Our target was eukaryotic translation initiation factor 5A-2: MSDDHHDDEHFHTGDSGAAATFPKQCSALRKNEHVMIKGRPCKIVEMSTSKTGKHGHAKVHMVAIDIFTSKKLEDICPSTHNMDVPVVKRREYLLMAIDDGYCSLMDPESCEQKDDLKLPDTELGQQIRDAYEKDEGSVLVQVVSAIGEEAILGWKVSTKE

We began with this helical minibinder of 86 residues: MLTFQEIYERLKGMNEEEQAEFMMEVILDHAERLTYHGAMRAIFNILVMLEGEDEELGDLFFDVIREWMEENPGISEEEEEEELLQ

The site lay across the target's strands and neighboring loops, where hydrophobic I76 sat among polar and charged residues such as S50, K59, K72, E74 and D75. The binder faced it mainly with its third and fourth helices. Every structure and binding effect here was computed rather than measured. Each mutant was made from the best design so far, which I'll call the parent sequence.

We started with H37N+R66Y. On the binder's third helix, H37 rested against target K72 and E74 and hydrogen-bonded to E74; R66, on the fourth, had no steady contact. What the pair produced was weaker predicted binding. The mutant could not be placed reliably on the target. Perhaps the smaller asparagine failed to replace the ring, though either mutation could have been responsible.

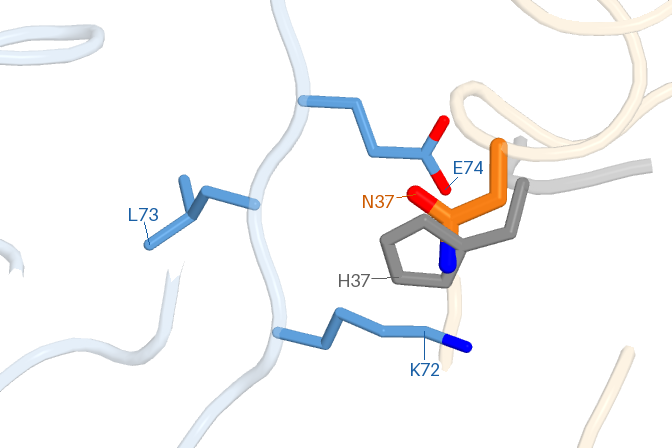
H37N is overlaid on the parent's pose near target K72, L73 and E74, with the old side chain gray, the new one orange and target residues blue. Here and below, any dashes link polar atoms that lie close in one sampled model; the discussion ignores those that don't recur across predictions.

H37Q+L84E changed the same histidine along with L84, a fifth-helix residue lying against target S70 and K71. This mutant was predicted to bind less strongly. Its position was uncertain too. Glutamine can still form hydrogen bonds, so the loss may have involved their geometry, the ring's packing or the leucine's nonpolar surface.

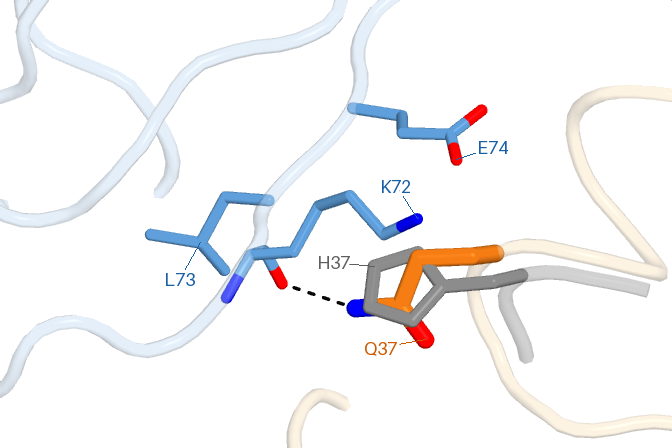
H37Q is shown beside target K72, L73 and E74.

D59Y+M69I altered the fourth helix. Binder D59 hydrogen-bonded to target H57 and formed a salt bridge with target K59, while binder M69 touched target D75. The computed verdict on binding was unfavorable. No dependable arrangement emerged. Tyrosine removed a complementary charge and isoleucine put a branched side chain in place of a flexible one, and either might have mattered.

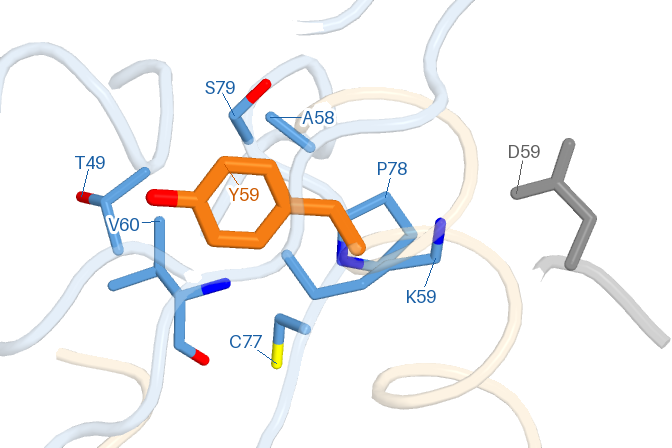
D59Y is overlaid on the parent's pose, with target residues including T49, K59 and P78.

F44I came on its own. From the third helix, F44 lay across target S48, T49, S50, K59, H61 and I76. In the prediction, this binder underperformed the parent sequence. It had no convincing placement. Since isoleucine is also hydrophobic, I infer that this patch needed the breadth of an aromatic ring.

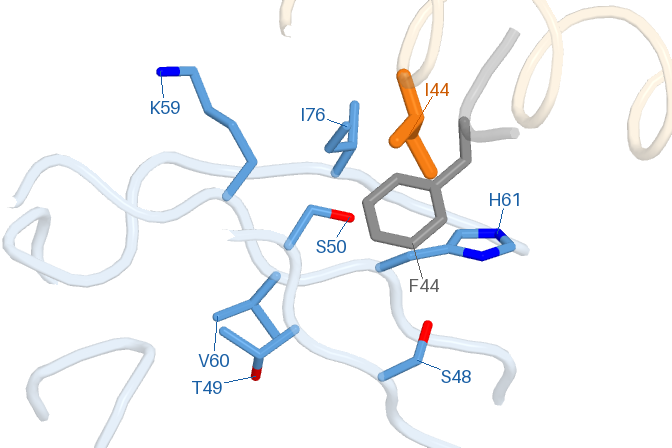
F44I is shown with target residues including S48, K59, H61 and I76.

F62V replaced the fourth-helix phenylalanine that nestled against target K59, I76, C77 and P78. It was expected to lower affinity. The complex was poorly defined, and valine was plausibly too short to reach the nonpolar surfaces the ring had covered.

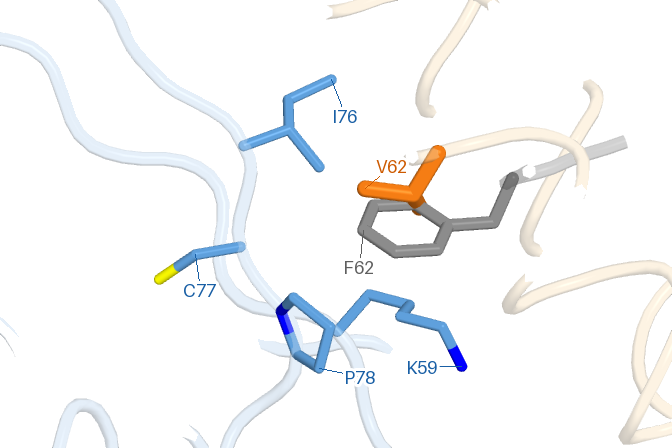
F62V is shown beside target K59, I76, C77 and P78.

Next came E51D+L84M. Binder E51, on the third helix, hydrogen-bonded to target S50, made a backbone hydrogen bond with target K51 and paired with the charge of target K59. Binder L84 touched target S70 and K71. The mutant showed poorer modelled binding. Its contacts could not be trusted. Aspartate kept the charge but shortened the reach, a possible cost that we cannot separate from the methionine's effect.

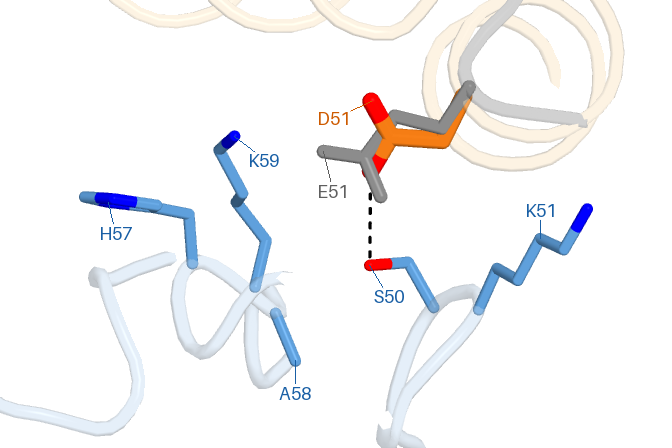
E51D is shown with target residues including S50, K51, H57 and K59.

E51W+D59T changed both binder acids that formed salt bridges with target K59. The result, as computed, was weaker binding. Again the binder's position was unresolved. Losing both charges might explain that, as might putting a bulky tryptophan in a polar spot.

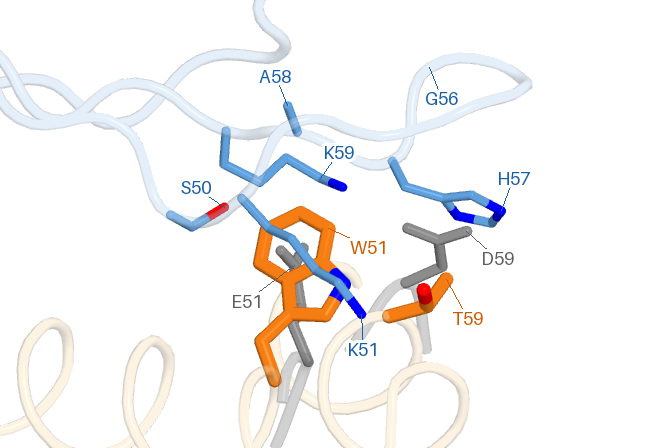
E51W+D59T is overlaid on the parent's pose near target S50, K51, H57 and K59.

V26I+H37Q combined a second-helix position that had no steady target contact with the histidine facing target K72 and E74. By prediction, this mutant bound less strongly. It gave no reliable pose. Both mutants containing H37Q had now fallen short, casting suspicion on that mutation without isolating it. The starting design remained the parent sequence.

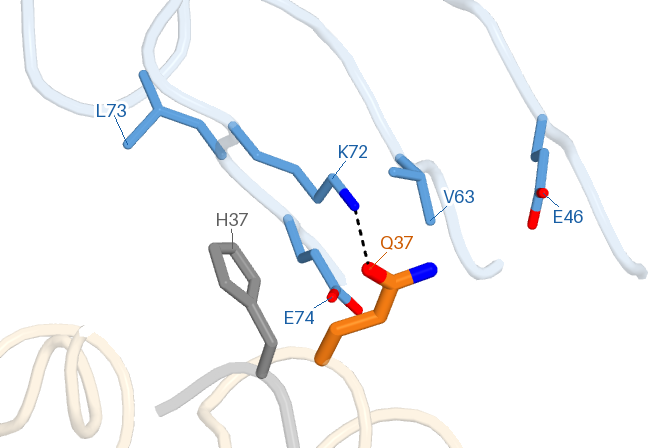
H37Q is shown with target E46, V63, K72, L73 and E74.

L28K+E79N changed residues on the binder's second and fifth helices, neither in steady contact with the target. The predicted effect on binding was favorable, and both mutations entered the parent sequence. The new residues made no steady contact either, so contacts did not explain the gain. Both made this acidic binder less negative, which may have eased repulsion within it or with the target's acids.

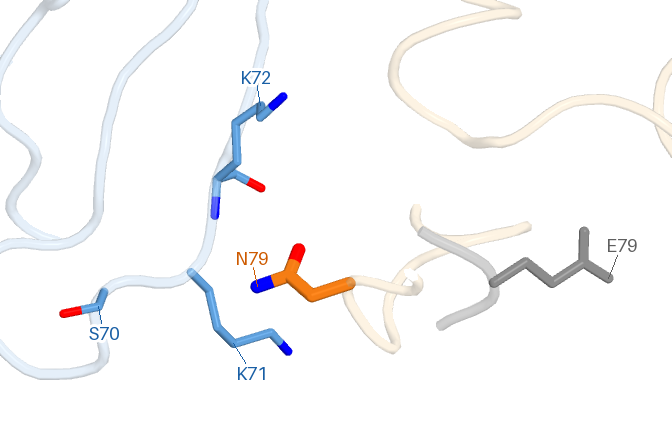
E79N is shown near target S70, K71 and K72, with the earlier binder overlaid on the new pose.

E32K reversed a charge on the second helix, where E32 had no regular partner on the target. The modelled binder outperformed the parent sequence, and E32K was kept. The lysine found no partner either. Indeed, binder E51 lost its hydrogen bond to target S50, and binder D59 lost its links to target H57 and K59. The contacts offered no explanation, although overall charge again might.

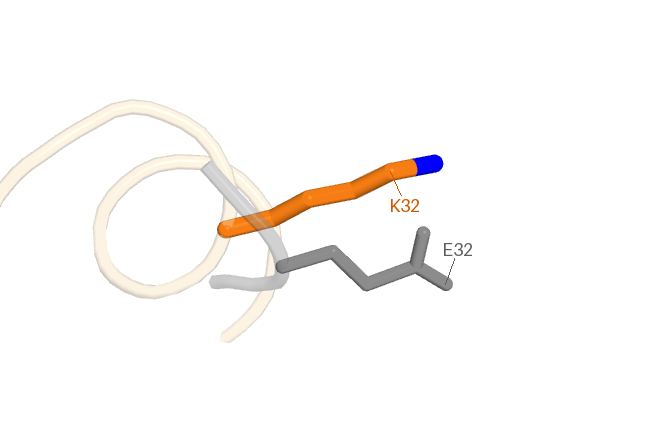
E32K is shown with no target residue close enough to draw.

T35G+S76T altered two binder loops. T35 had no steady target contact, and S76 only grazed target K71. The pair was expected to raise affinity and was carried forward. Neither new residue held on to the target, but three contacts seen at the start returned: binder H37 with target K72, binder M40 with target D75, and the hydrogen bond from binder D59 to target H57. Binder Y36 stopped resting on target E74. The altered loops may have let the helices settle differently.

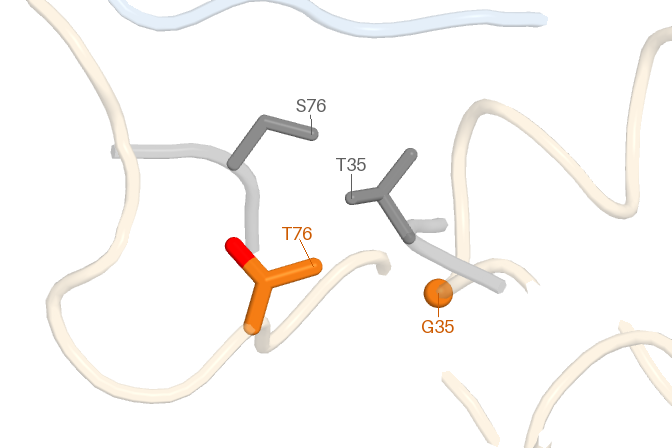
T35G+S76T is shown with the earlier binder overlaid on the new pose and no target residue near enough to draw.

F44D+V48I returned to the third helix, where F44 covered target S48, T49, K59, V60, H61 and I76, and V48 touched target S50. The mutant showed far poorer predicted binding. No credible pose remained. Aspartate offers little packing surface and is costly to bury, which fits the earlier F44I result, though V48I may have contributed.

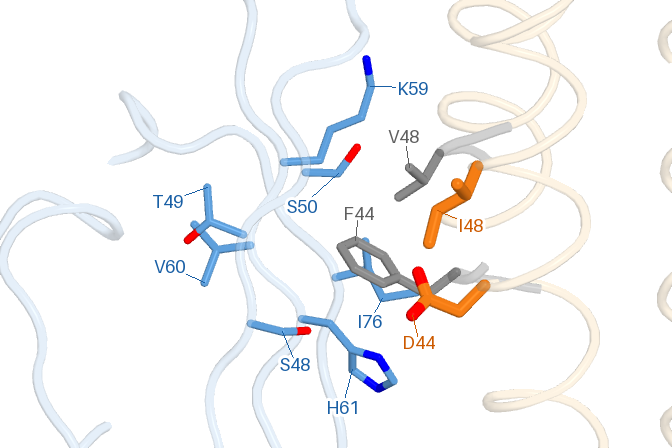
F44D+V48I is shown with target residues including S48, S50, K59, H61 and I76.

H37F+M40E changed neighbors on that helix. H37 still touched target K72 and hydrogen-bonded to target E74, while M40 lay along target E74, D75 and I76. What this produced was much weaker computed binding. The model could not settle on a placement. Phenylalanine kept a ring but could not supply the hydrogen bond, and glutamate would have brought negative charge toward two target acids. Either could have done the damage.

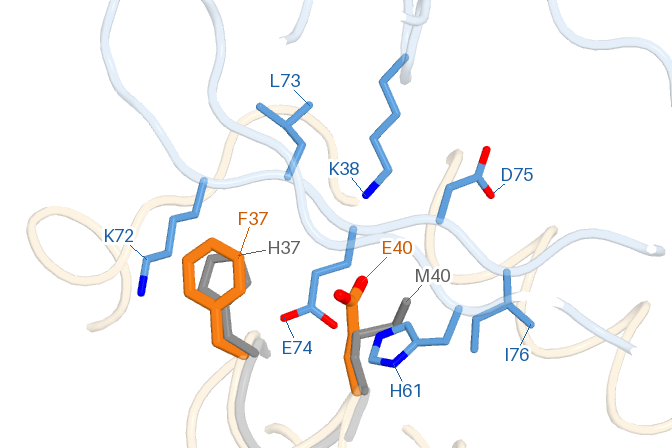
H37F+M40E is shown with target residues including K72, E74, D75 and I76.

Then came R33N+E51Q. R33, on the second helix, had no steady target contact; binder E51 was again hydrogen-bonded to target S50 and had its salt bridge with target K59. This mutant was predicted to bind more strongly and became the parent sequence. N33 made no lasting contact. Q51 gave up the salt bridge, kept the bond to target S50 and added one to the backbone of target H57. Elsewhere, binder E80 gained a salt bridge with target K71. Glutamine preserves glutamate's length and shape, unlike the aspartate and tryptophan tried earlier, while adding a hydrogen-bond donor. That is a plausible explanation, but position 51 was never changed alone.

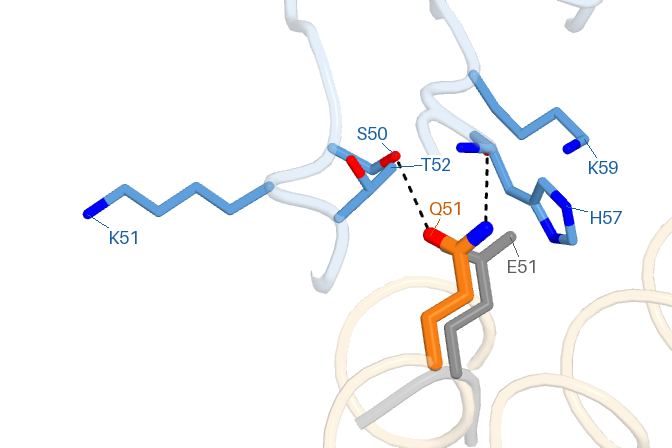
E51Q is shown beside target S50, K51, T52, H57 and K59.

P73Y+E80S replaced a loop proline that brushed target K38 and the fifth-helix glutamate that lay against target K71 in that salt bridge. The computed call was unfavorable. Y73 leaned on target K38 and hydrogen-bonded to its backbone, while S80 had no steady contact. The lost charge pair may have outweighed the tyrosine's new contacts, or removing proline may have loosened the loop.

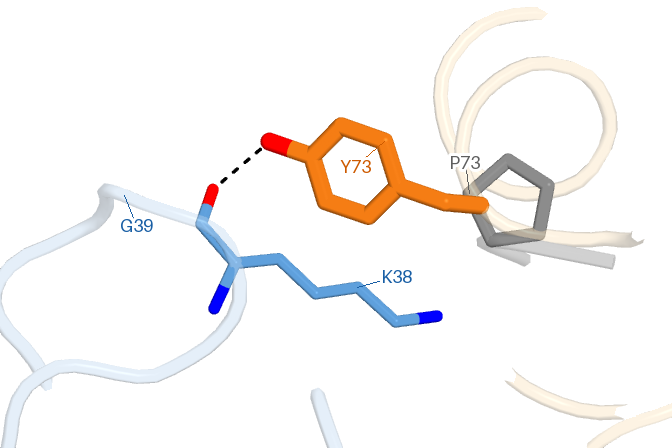
P73Y is shown beside target K38 and G39.

H37K changed only the histidine that sat against target K72 and E74 and hydrogen-bonded to the latter. In the prediction, this binder fell far below the parent sequence. The lysine ended up near the like charge of target K72 and the binder shifted, losing the contact from its M40 to target D75 and the salt bridge from its E80 to target K71. Repulsion probably played a part. Given the mutants carrying asparagine, glutamine and phenylalanine here, the broader inference is that this spot suited a compact ring able to hydrogen-bond.

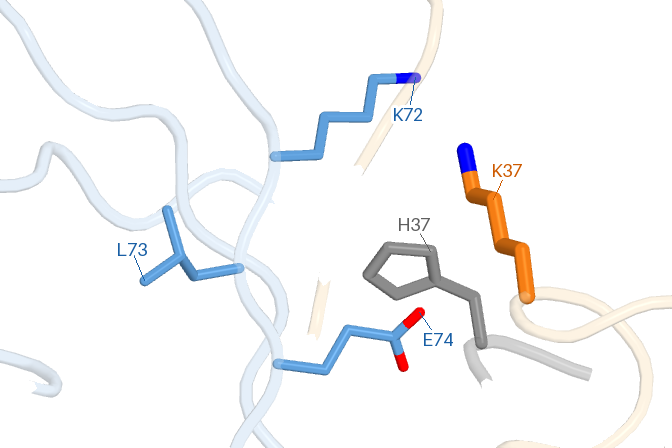
H37K is shown beside target K72, L73 and E74.

The best design therefore carried L28K+E32K+R33N+T35G+E51Q+S76T+E79N. It was predicted to bind far better than the start, with a confidently modelled interface.

Its sequence was: MLTFQEIYERLKGMNEEEQAEFMMEVIKDHAKNLGYHGAMRAIFNILVMLQGEDEELGDLFFDVIREWMEENPGITEENEEEELLQ

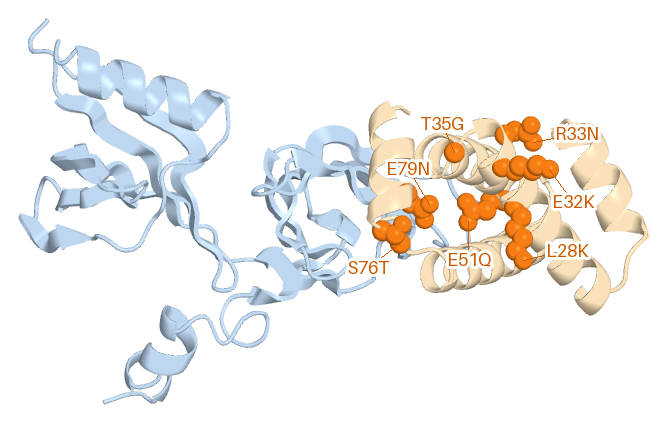
The whole final complex is shown with the target pale blue, the binder pale orange and the side chains that differ from the start as orange spheres.

So what did this target want from a binder? The predictions favored a nonpolar center, with aromatic F44 and F62 against target K59 and I76, and flexible, uncharged M40 along target E74 to I76. Beside these they favored histidine at 37, bonding to target E74. The evidence was most direct for binder positions 37, 44 and 62, each of which was changed alone.

Around that center, the favored design had polar partners: Q51 for target S50 and the H57 backbone, D59 for target H57, and acidic E80 for target K71. Its R41 and R66 also formed salt bridges with target E46 and D75, respectively, though none of these contributions was isolated. Away from the contacts, the predictions favored a less negative surface and the paired loop mutations.

They argued against shrinking either phenylalanine and against lysine at 37. More tentatively, because the mutations came in pairs, they argued against acids at binder positions 40 and 44, a shorter or much bulkier side chain at 51, and giving up the acids at 59 and 80.